# Mutating an antibody Fv against a Bdellovibrionales plasmid stabilization protein

The most distinctive residue at this site was a glutamate on a strand near the target's N-terminus, where several heavy-chain loops of the starting antibody converged. The target was a plasmid stabilization protein from Bdellovibrionales, possibly just one domain of it, and the binder was an Fv. All the structures and changes in binding below were computed, and none was measured.

Target sequence: MALYEIEEADQFLKDVEEAAVWILITNLEQSESLANKKVNDLKTDLDSLRERLRSYPESGEAGEVPGLRRFPIYEGRYSAKWIVIHSARLVTLVALSDSKYPRQLRQFHIDDDE

Starting Fv: VH: QVQLTESGPGLVAPSQSLSITCTVSGFSLTSKAVHWVRQPPGKGLEWLVVIRLDGDTDYNSALKSRLSISKDNSKSQVFLKMNSLQTDDTAMYYCARGVSMDYWGQGTTLTVSS VL: DIELTQSPATLSVTPGDSVSLSCRASQSVNRLLHWYQQKSHESPRLLIKYASRLLSGIPSRFSGSGSGTDFTLSINSVETEDFGMYFCQQSESPPYTFGGGTKLEIK

Predicted complex (target, then binder):
């Protein structure tokens, strides 16, 4: 079974930072320890997704454009999105969309700038 | 921070064998492929071989009979061996990381001369 | 093997000029085409991956375009630090070949 290399596009990394900040801020008023735990839950879900995608790059659901895959994480609050390039044995994580405030993808391709 | 460092013998006589090592840090050999690329003095770049995260390999077909690659994940080292050296194997030898070769070592010079 | 043909072989320009470097593949490499800069006595440096994705830390005057067999690296307003060799490389199919290079030199 071939293993796939994982790359993370700049937009994906930005989305993860924004999600982590949002989770921290919205829980900090209640408890710092709760806020930290919820941020760690997101990180754990992302790590689990990365490990699954190395072996099962076609897992998850079809996304909104051809070739895009998606999978809900963090109890469905976020949708992780990626593309698979079989000839390179590569998965590129391209976005982490907030289910309440989704960002529309402009064009399907490896990079996420535009 | 990602680093790759090549080390090798420098000067070798014709018909002997080359053994060079790429030592990596800042990433795991279980997450990224490593390539070897050479460059003869004043000339272009020639791709030699890849070892992927799962240990799978591909070789430049013109050189396959003389090349072997292996790695030790726990020591973060990749090993290149080339047999039956000739003077036209004189080149700078680089290791580079990942599908896009986003990080390169500084290279190690091999001179094949009597 | 997939051949990559770079043109021109040498490009002589004055700082401030805008230039385009061509890389053509003998068969489709989809978007798995990467551009490297190599200055004298240095290792190659990745500028652009997957045809158009600019690496962090690379100046925005660099851009890439293309898909399939025809690819372009563009430099808007060349600066003195940009002179050197430029190589394209494909990662679609082993062997993961490089182009012959384009030398960008001061006029």
């Amino acid at each position: 079974m071939a293993l796939y290399e994982i790359e993370e596009a700049d937009q994906f990394l930005k989305d993860v930072e924004e999600a982590a900040v949002w989770i921290l801020i919205t829980n900090l008023e209640q408890s710092e320890s709760l806020a930290n735990k919820k941020v760690n839950d997101l990180k754990t879900d992302l790590d689990s997704l990365r490990e699954r995608l190395r072996s099962y790059p076609e897992s998850g659901e079809a996304g909104e454009v051809p070739g895009l895959r998606r999978f809900p994480i963090y109890e469905g609050r976020y949708s992780a999105k990626w593309i698979v390039i079989h000839s390179a044995r590569l998965v590129t994580l391209v976005a982490l969309s907030d289910s309440k405030y989704p960002r529309q993808l402009r064009q399907f391709h490896i990079d996420d700038d535009e | 921070q990602v680093q790759l460092t090549e080390s090798g013998p420098g000067l070798v006589a014709p018909s002997q064998s080359l053994s060079i090592t790429c030592t990596v840090s800042g990433f795991s050999l279980t997450s990224k492929a490593v390539h070897w690329v050479r460059q003869p003095p004043g000339k272009g770049l020639e791709w030699l071989v890849v070892i992927r995260l799962d240990g799978d390999t591909d070789y430049n077909s013109a050189l396959k009979s003389r090349l072997s690659i292996s790695k030790d994940n726990s020591k973060s080292q990749v090993f290149l061996k080339m047999n039956s050296l000739q003077t036209d194997d004189t080149a700078m030898y680089y290791c580079a990381r990942g599908v896009s070769m986003d990080y390169w070592g500084q290279g190690t010079t091999l001179t094949v001369s009597s | 093997d997939i051949e990559l043909t770079q043109s021109p072989a040498t490009l002589s320009v004055t700082p401030g000029d805008s230039v385009s470097l061509s890389c053509r593949a003998s068969q489709s490499v989809n978007r798995l085409l990467h551009w490297y800069q190599q200055k004298s006595h240095e290792s190659p440096r990745l500028l652009i991956k997957y045809a158009s994705r600019l690496l962090s830390g690379i100046p925005s005057r660099f851009s890439g375009s293309g898909s399939g067999t025809d690819f372009t690296l563009s430099i808007n307003s060349v600066e003195t630090e940009d002179f050197g060799m430029y190589f394209c490389q494909q990662s679609e199919s082993p062997p993961y070949t490089f182009g012959g290079g384009t030398k960008l030199e001061i006029k």

Numbering runs sequentially along each chain and follows no antibody scheme. At each step, a script mutated the best design so far, which I call the template.

## 1. Heavy-chain V99D

The V99D mutant was predicted to bind the target far less avidly than the template. Heavy-chain V99, in CDR-H3, had hydrogen-bonded to target E5 through its backbone. With aspartate there, the complex could not be modelled reliably, so there were no new contacts to inspect. Placing a carboxylate beside a glutamate probably carried a cost, as did giving up a nonpolar side chain. Valine stayed.

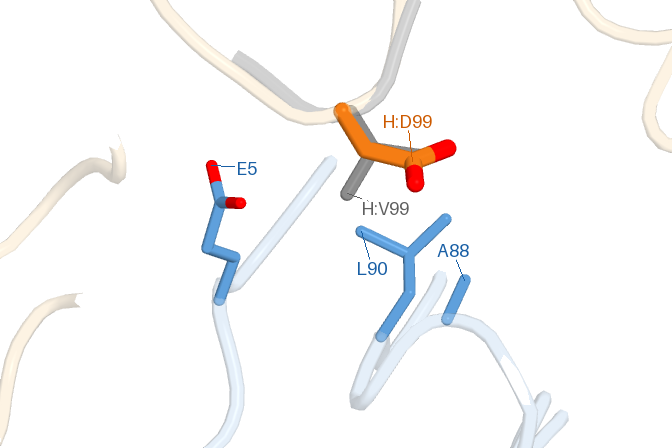
Heavy-chain V99D near target E5, A88 and L90, with the old side chain in gray, the new one in orange and target residues in blue. The close-ups each come from a single predicted structure, whose polar contacts are dashed; the discussion ignores those that don't recur across predictions.

## 2. Heavy-chain K32S and light-chain E92Q

Following K32S and E92Q, the Fv was expected to bind much more weakly. Heavy-chain K32, in CDR-H1, had lain against target E5, formed a salt bridge with it and hydrogen-bonded to the backbone of target I6. Light-chain E92, in CDR-L3, had hydrogen-bonded to target S87.

The double mutant had no dependable binding geometry. Serine is much too short to match the reach of lysine, but the two mutations came together and neither could be blamed alone. Both were dropped.

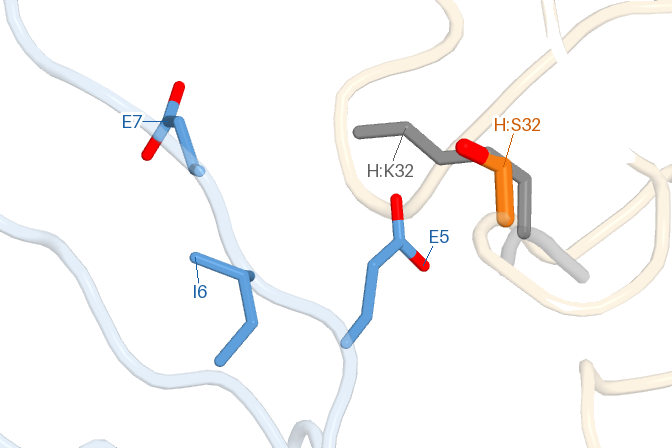
Heavy-chain K32S with target E5, I6 and E7.

## 3. Heavy-chain R52F

R52F left the predicted hold on the target far looser than the template's. Heavy-chain R52, in CDR-H2, had rested against target R89, putting like charges close together. Phenylalanine removed that pairing, yet no convincing complex emerged.

Arginines can stack their flat guanidinium groups, especially with a carboxylate nearby, and heavy-chain D56 supplied one. The pairing may therefore have been less costly than it looked, or the rigid ring may simply have fitted badly. Arginine was retained.

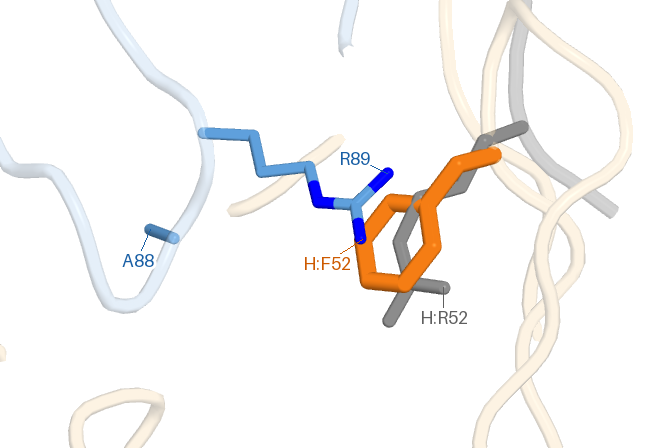
Heavy-chain R52F beside target A88 and R89.

## 4. Heavy-chain V99N

Carrying V99N, the Fv was predicted to attach less firmly. Heavy-chain N99 kept the backbone hydrogen bond to target E5, but CDR-H1 suffered: heavy-chain K32 lost its bond to the target I6 backbone, and heavy-chain A33 lost its backbone bond to target E5.

Asparagine is uncharged, so repulsion could not be the whole story at this position. Taken with step 1, the result suggested that a compact nonpolar side chain helped seat the loops around the glutamate. The template was unchanged.

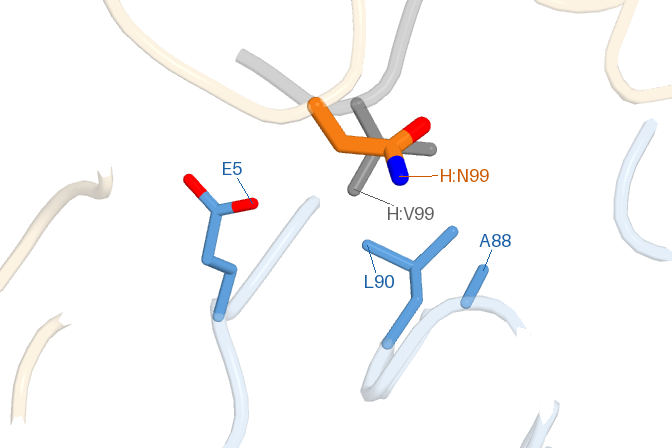
Heavy-chain V99N with target E5, A88 and L90.

## 5. Heavy-chain L53F and light-chain E92H

The L53F/E92H mutant was expected to bind far less avidly than the template. Heavy-chain L53, in CDR-H2, had nestled against target L3 and Y4, while light-chain E92 had provided the hydrogen bond to target S87. Where the mutant sat on the target was too uncertain to read.

Phenylalanine may have crowded a surface that suited leucine, or histidine may have been a poor partner for the serine. This pair shared the loss of light-chain E92 with step 2, but neither step isolated it. Neither mutation was kept.

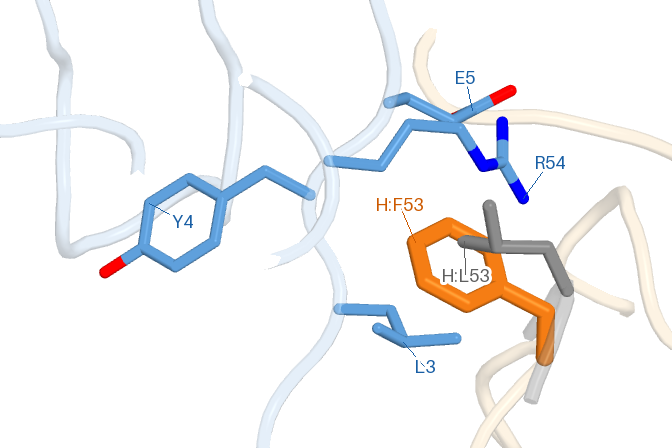
Heavy-chain L53F among target L3, Y4, E5 and R54.

## 6. Light-chain K49V

Following K49V, predicted binding was much weaker. Light-chain K49, a framework residue just before CDR-L2, had formed a salt bridge with target E7. The valine variant gave no trustworthy model of the complex.

A short, branched hydrocarbon offers neither reach nor positive charge to an acidic patch. The loss could have reflected that, or a disturbance of the neighboring loop. Lysine remained.

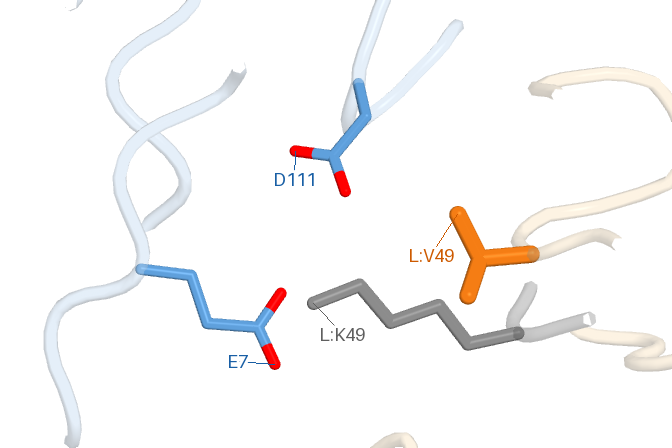
Light-chain K49V with target E7 and D111.

## 7. Heavy-chain D56W

D56W left the computed hold on the target about as it was. Heavy-chain D56, in CDR-H2, had made a salt bridge with target R89, and tryptophan lay against the same arginine instead.

A broad indole ring is a good surface for a guanidinium group, so the new packing plausibly made up for the lost charge pair. With no clear gain, the template kept aspartate.

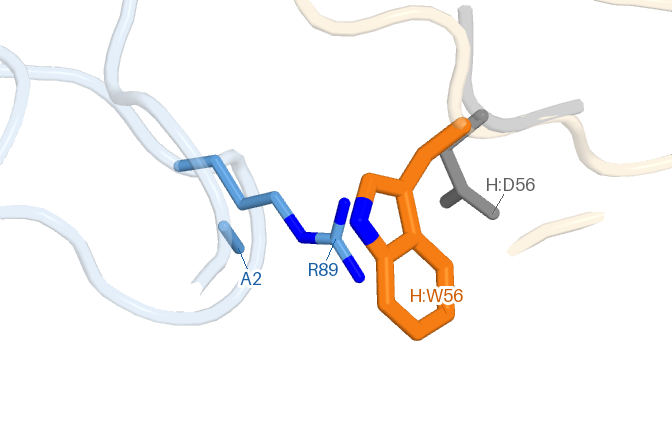
Heavy-chain D56W near target A2 and R89.

## 8. Heavy-chain S100E and light-chain Y50A

Carrying S100E and Y50A, the Fv was expected to attach far less firmly. Heavy-chain S100, in CDR-H3, had only grazed target E7. Light-chain Y50, in CDR-L2, had hydrogen-bonded to that glutamate and packed against target E7, L90 and I110.

No reliable bound arrangement was found for the mutant. Alanine removed a large contact surface and glutamate put negative charge near an acidic residue, so either could have done the damage. Both were discarded.

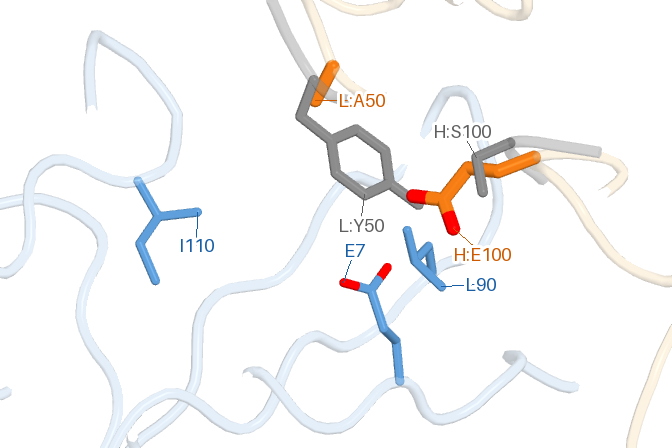
Light-chain Y50A and heavy-chain S100E with target E7, L90 and I110.

## 9. Heavy-chain A33N

The A33N mutant was predicted to bind the target far more avidly than the template. Heavy-chain A33, in CDR-H1, had bonded to target E5 only through its backbone. Asparagine preserved that bond and added one from its side chain, and heavy-chain V99 now packed against E5 too.

An amide can donate a hydrogen bond to a carboxylate while adding little bulk. The gain probably came from this more complete enclosure of the glutamate. A33N became part of the template.

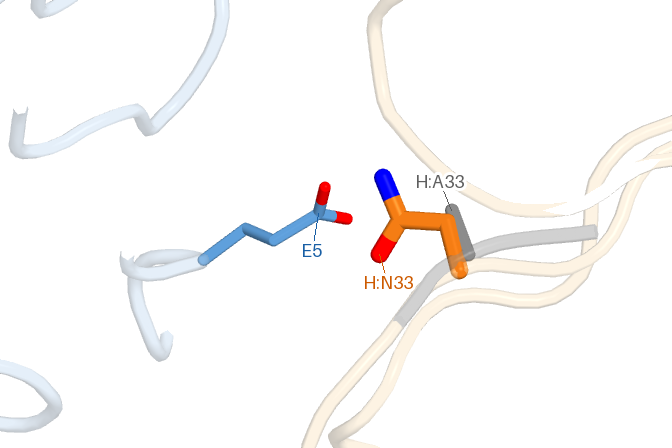
Heavy-chain A33N next to target E5.

## 10. Heavy-chain K32Y

Following K32Y, the Fv was expected to bind about as strongly as before. Tyrosine still lay against target E5, but it lacked the lysine's salt bridge and its bond to the target I6 backbone. The side-chain hydrogen bond from heavy-chain N33 to target E5 also disappeared, as did the one from light-chain Y50 to target E7.

The contacts did not explain why these losses cost so little, though the ring's packing may have compensated. Evidently a positive charge was not essential here. The template kept lysine.

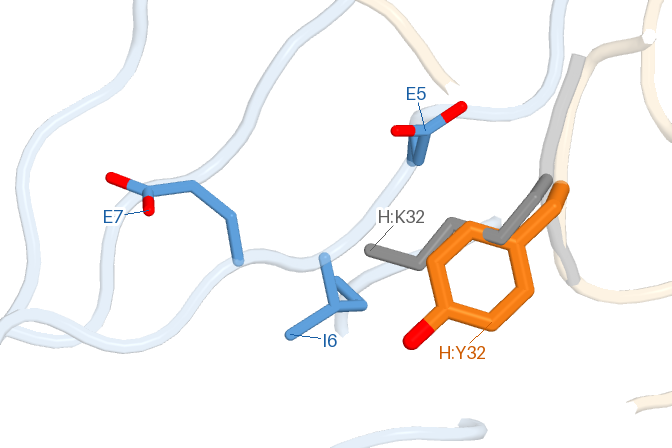
Heavy-chain K32Y with target E5, I6 and E7.

## 11. Heavy-chain D56Y

D56Y left the predicted hold looser than the template's. The salt bridge from heavy-chain D56 to target R89 was gone, and tyrosine made only glancing contact in its place. Light-chain Y50 also lost its packing against target I110.

Tryptophan had been tolerated in step 7, although on an earlier template. A reasonable reading was that this position needed to engage the arginine, by charge or by substantial packing, and tyrosine did neither. Aspartate stayed.

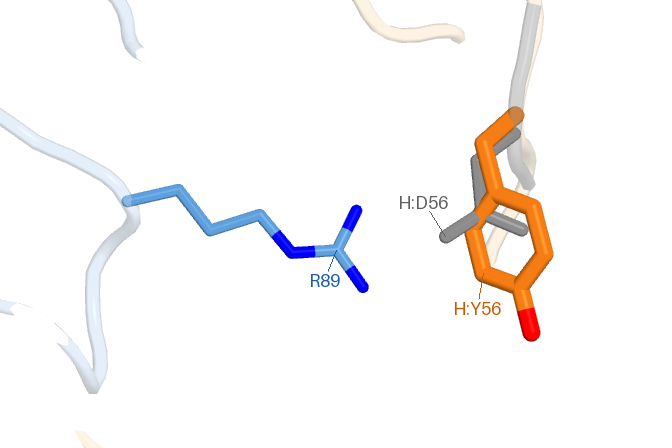
Heavy-chain D56Y beside target R89.

## 12. Heavy-chain D54T and light-chain R53Q

Carrying D54T and R53Q, the Fv was predicted to attach much less firmly. Heavy-chain D54, in CDR-H2, had packed against target L3 and hydrogen-bonded to its backbone. In this template, light-chain R53, in CDR-L2, had formed a salt bridge with target D10 and touched target D111.

The mutant's placement on the target could not be settled. Threonine may have missed the backbone bond, and glutamine removed a positive charge from an acidic neighborhood, but their effects could not be separated. The pair was rejected.

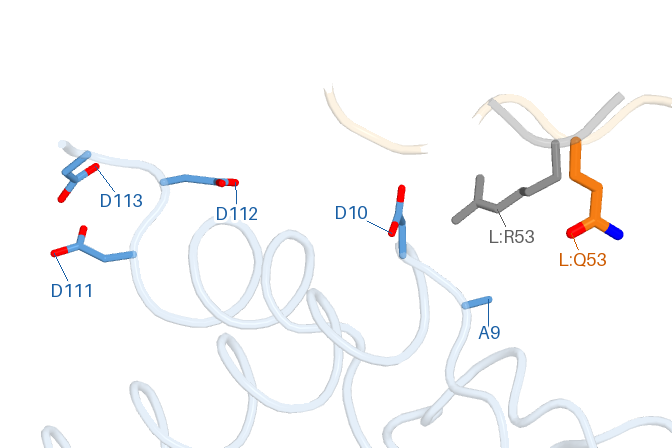
Light-chain R53Q near target A9, D10 and D111.

## 13. Light-chain R31I and R53K

The R31I/R53K mutant was expected to bind about as avidly as the template. Light-chain R31, in CDR-L1, had lain against target I110 and D111 and formed a salt bridge with the latter. Isoleucine kept only the I110 contact. Light-chain K53 still touched target D111 but lacked the arginine's bridge to target D10.

Those salt bridges thus appeared dispensable in this combination, perhaps because water competes well for such charges. Unlike the glutamine in step 12, lysine also preserved the positive charge. The template did not change.

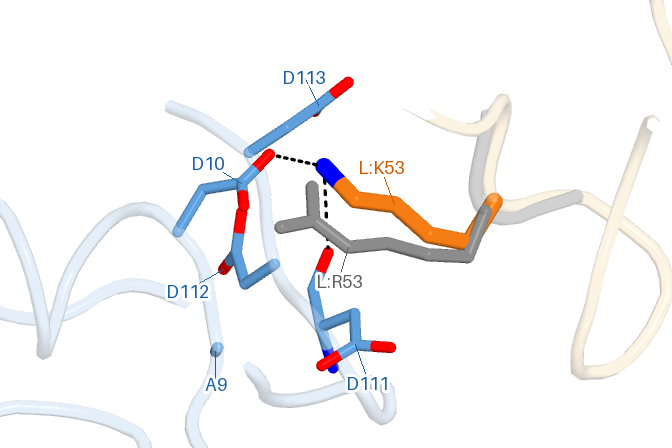
Light-chain R53K near target A9, D10 and D111.

## 14. Heavy-chain S31H

Following S31H, predicted binding was stronger. Heavy-chain S31, in CDR-H1, had merely brushed target E5 and R54. Histidine reached target R54, on a helix, and both packed against it and hydrogen-bonded to it.

A neutral imidazole can accept a hydrogen bond from arginine while presenting a flat face for packing. That combination probably turned a marginal position into a useful one. S31H was carried forward.

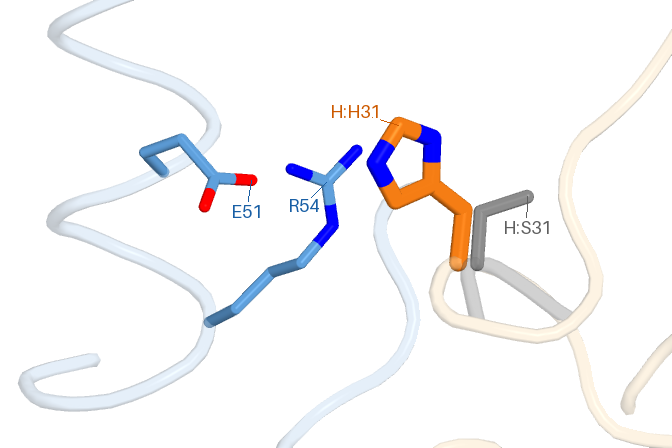
Heavy-chain S31H with target E51 and R54.

## 15. Heavy-chain H31D and N33A

H31D with N33A left the modelled hold far looser than the template's. Heavy-chain D31 formed a salt bridge with target R54, replacing the histidine's hydrogen bond and packing. Heavy-chain A33 kept the backbone bond to target E5 but had no side chain able to bond to it.

N33A undid the large gain of step 9, which made it a likely contributor, although the aspartate's own effect was not isolated. The new salt bridge was not enough to rescue the pair. Histidine and asparagine both stayed.

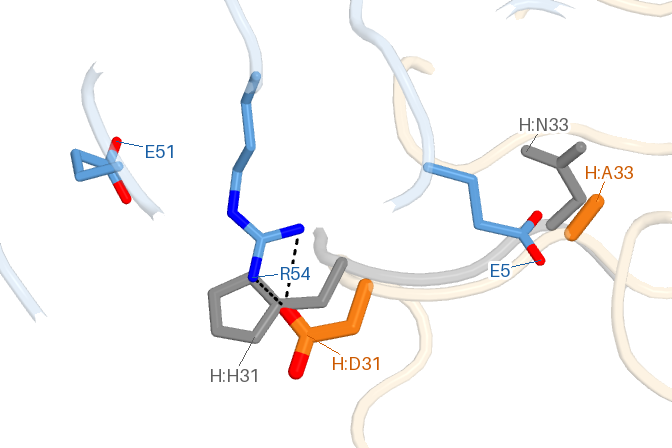
Heavy-chain H31D and N33A with target E5, E51 and R54.

## 16. Light-chain L55E and Y96M

Carrying L55E and Y96M, the Fv was predicted to attach more firmly. Neither light-chain position, 55 in CDR-L2 or 96 in CDR-L3, touched the target consistently before or after, but contacts shifted elsewhere. Heavy-chain V99 gained packing against target L90, and light-chain R53 gained a salt bridge with target E7. Meanwhile, target E7 lost its bridge to light-chain K49 and its hydrogen bond to light-chain Y50, and target E5 lost its bridge to heavy-chain K32.

The effect was presumably indirect, perhaps through loop positioning or the way the two chains sat together, and neither mutation could be credited alone. It also suggested that the salt bridge from light-chain K49 was replaceable when another cation took over. Both mutations joined the template.

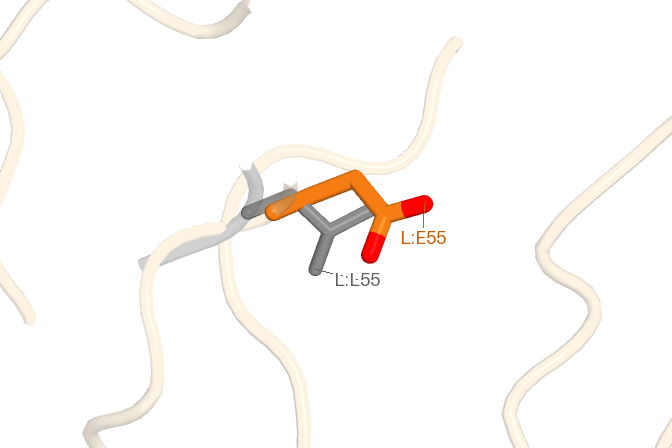
Light-chain L55E, with no target residue close enough to be drawn.

## 17. Light-chain S52E

The S52E mutant was expected to bind essentially as the template did. Light-chain position 52, in CDR-L2, had no persistent contact with the target as either serine or glutamate. The added charge probably stayed in solvent, where it mattered little. Serine was retained.

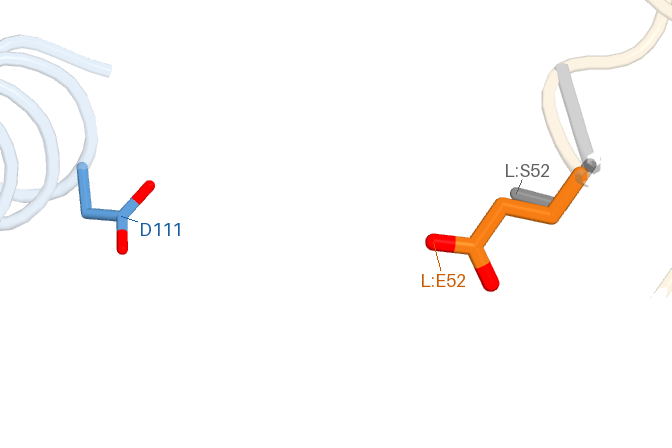
Light-chain S52E with target D111.

## What the predictions favored

The best design overall was the template from step 16, carrying heavy-chain S31H and A33N with light-chain L55E and Y96M. Its interface was modelled with confidence, and it was predicted to bind far more strongly than the starting Fv.

Final Fv: VH: QVQLTESGPGLVAPSQSLSITCTVSGFSLTHKNVHWVRQPPGKGLEWLVVIRLDGDTDYNSALKSRLSISKDNSKSQVFLKMNSLQTDDTAMYYCARGVSMDYWGQGTTLTVSS VL: DIELTQSPATLSVTPGDSVSLSCRASQSVNRLLHWYQQKSHESPRLLIKYASRLESGIPSRFSGSGSGTDFTLSINSVETEDFGMYFCQQSESPPMTFGGGTKLEIK

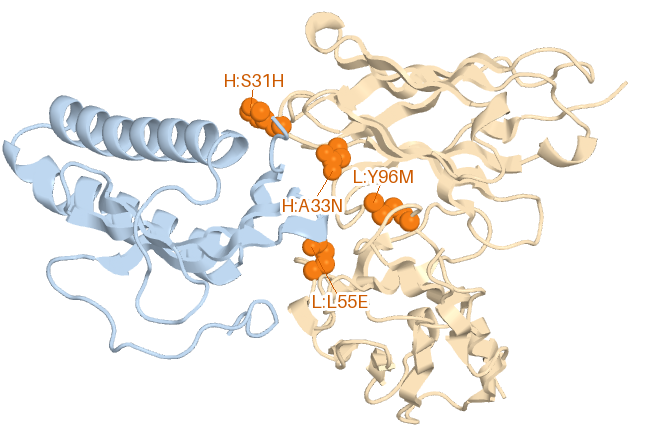
The whole final complex, with the target in pale blue, the binder in pale orange and side chains that differ from the start as orange spheres.

The predictions favored enclosing target E5, with a small hydrogen-bonding amide at heavy-chain 33, compact nonpolar valine at heavy-chain 99, and a side chain long enough to pack at heavy-chain 32, where lysine and tyrosine both served. Histidine at heavy-chain 31 extended the interface to target R54. Target R89 was best met by keeping heavy-chain R52, with aspartate or tryptophan at heavy-chain 56.

Around target E7 and L90, the favored designs kept positive side chains at light-chain 49 and 53 and an aromatic ring at light-chain 50. They also kept heavy-chain L53 and D54 against the target's N-terminal loop, light-chain L32 against target I85 and A88, and light-chain E92 bonded to target S87. Of these, only light-chain 49 was tested alone. The indirect pair of light-chain E55 and M96 was worth keeping together.

The predictions argued against aspartate or asparagine at heavy-chain 99, phenylalanine at heavy-chain 52, tyrosine at heavy-chain 56 and valine at light-chain 49. They also gave little reason to chase salt bridges for their own sake, since several were lost without a predicted penalty, while the single mutations that helped added both hydrogen bonding and close packing.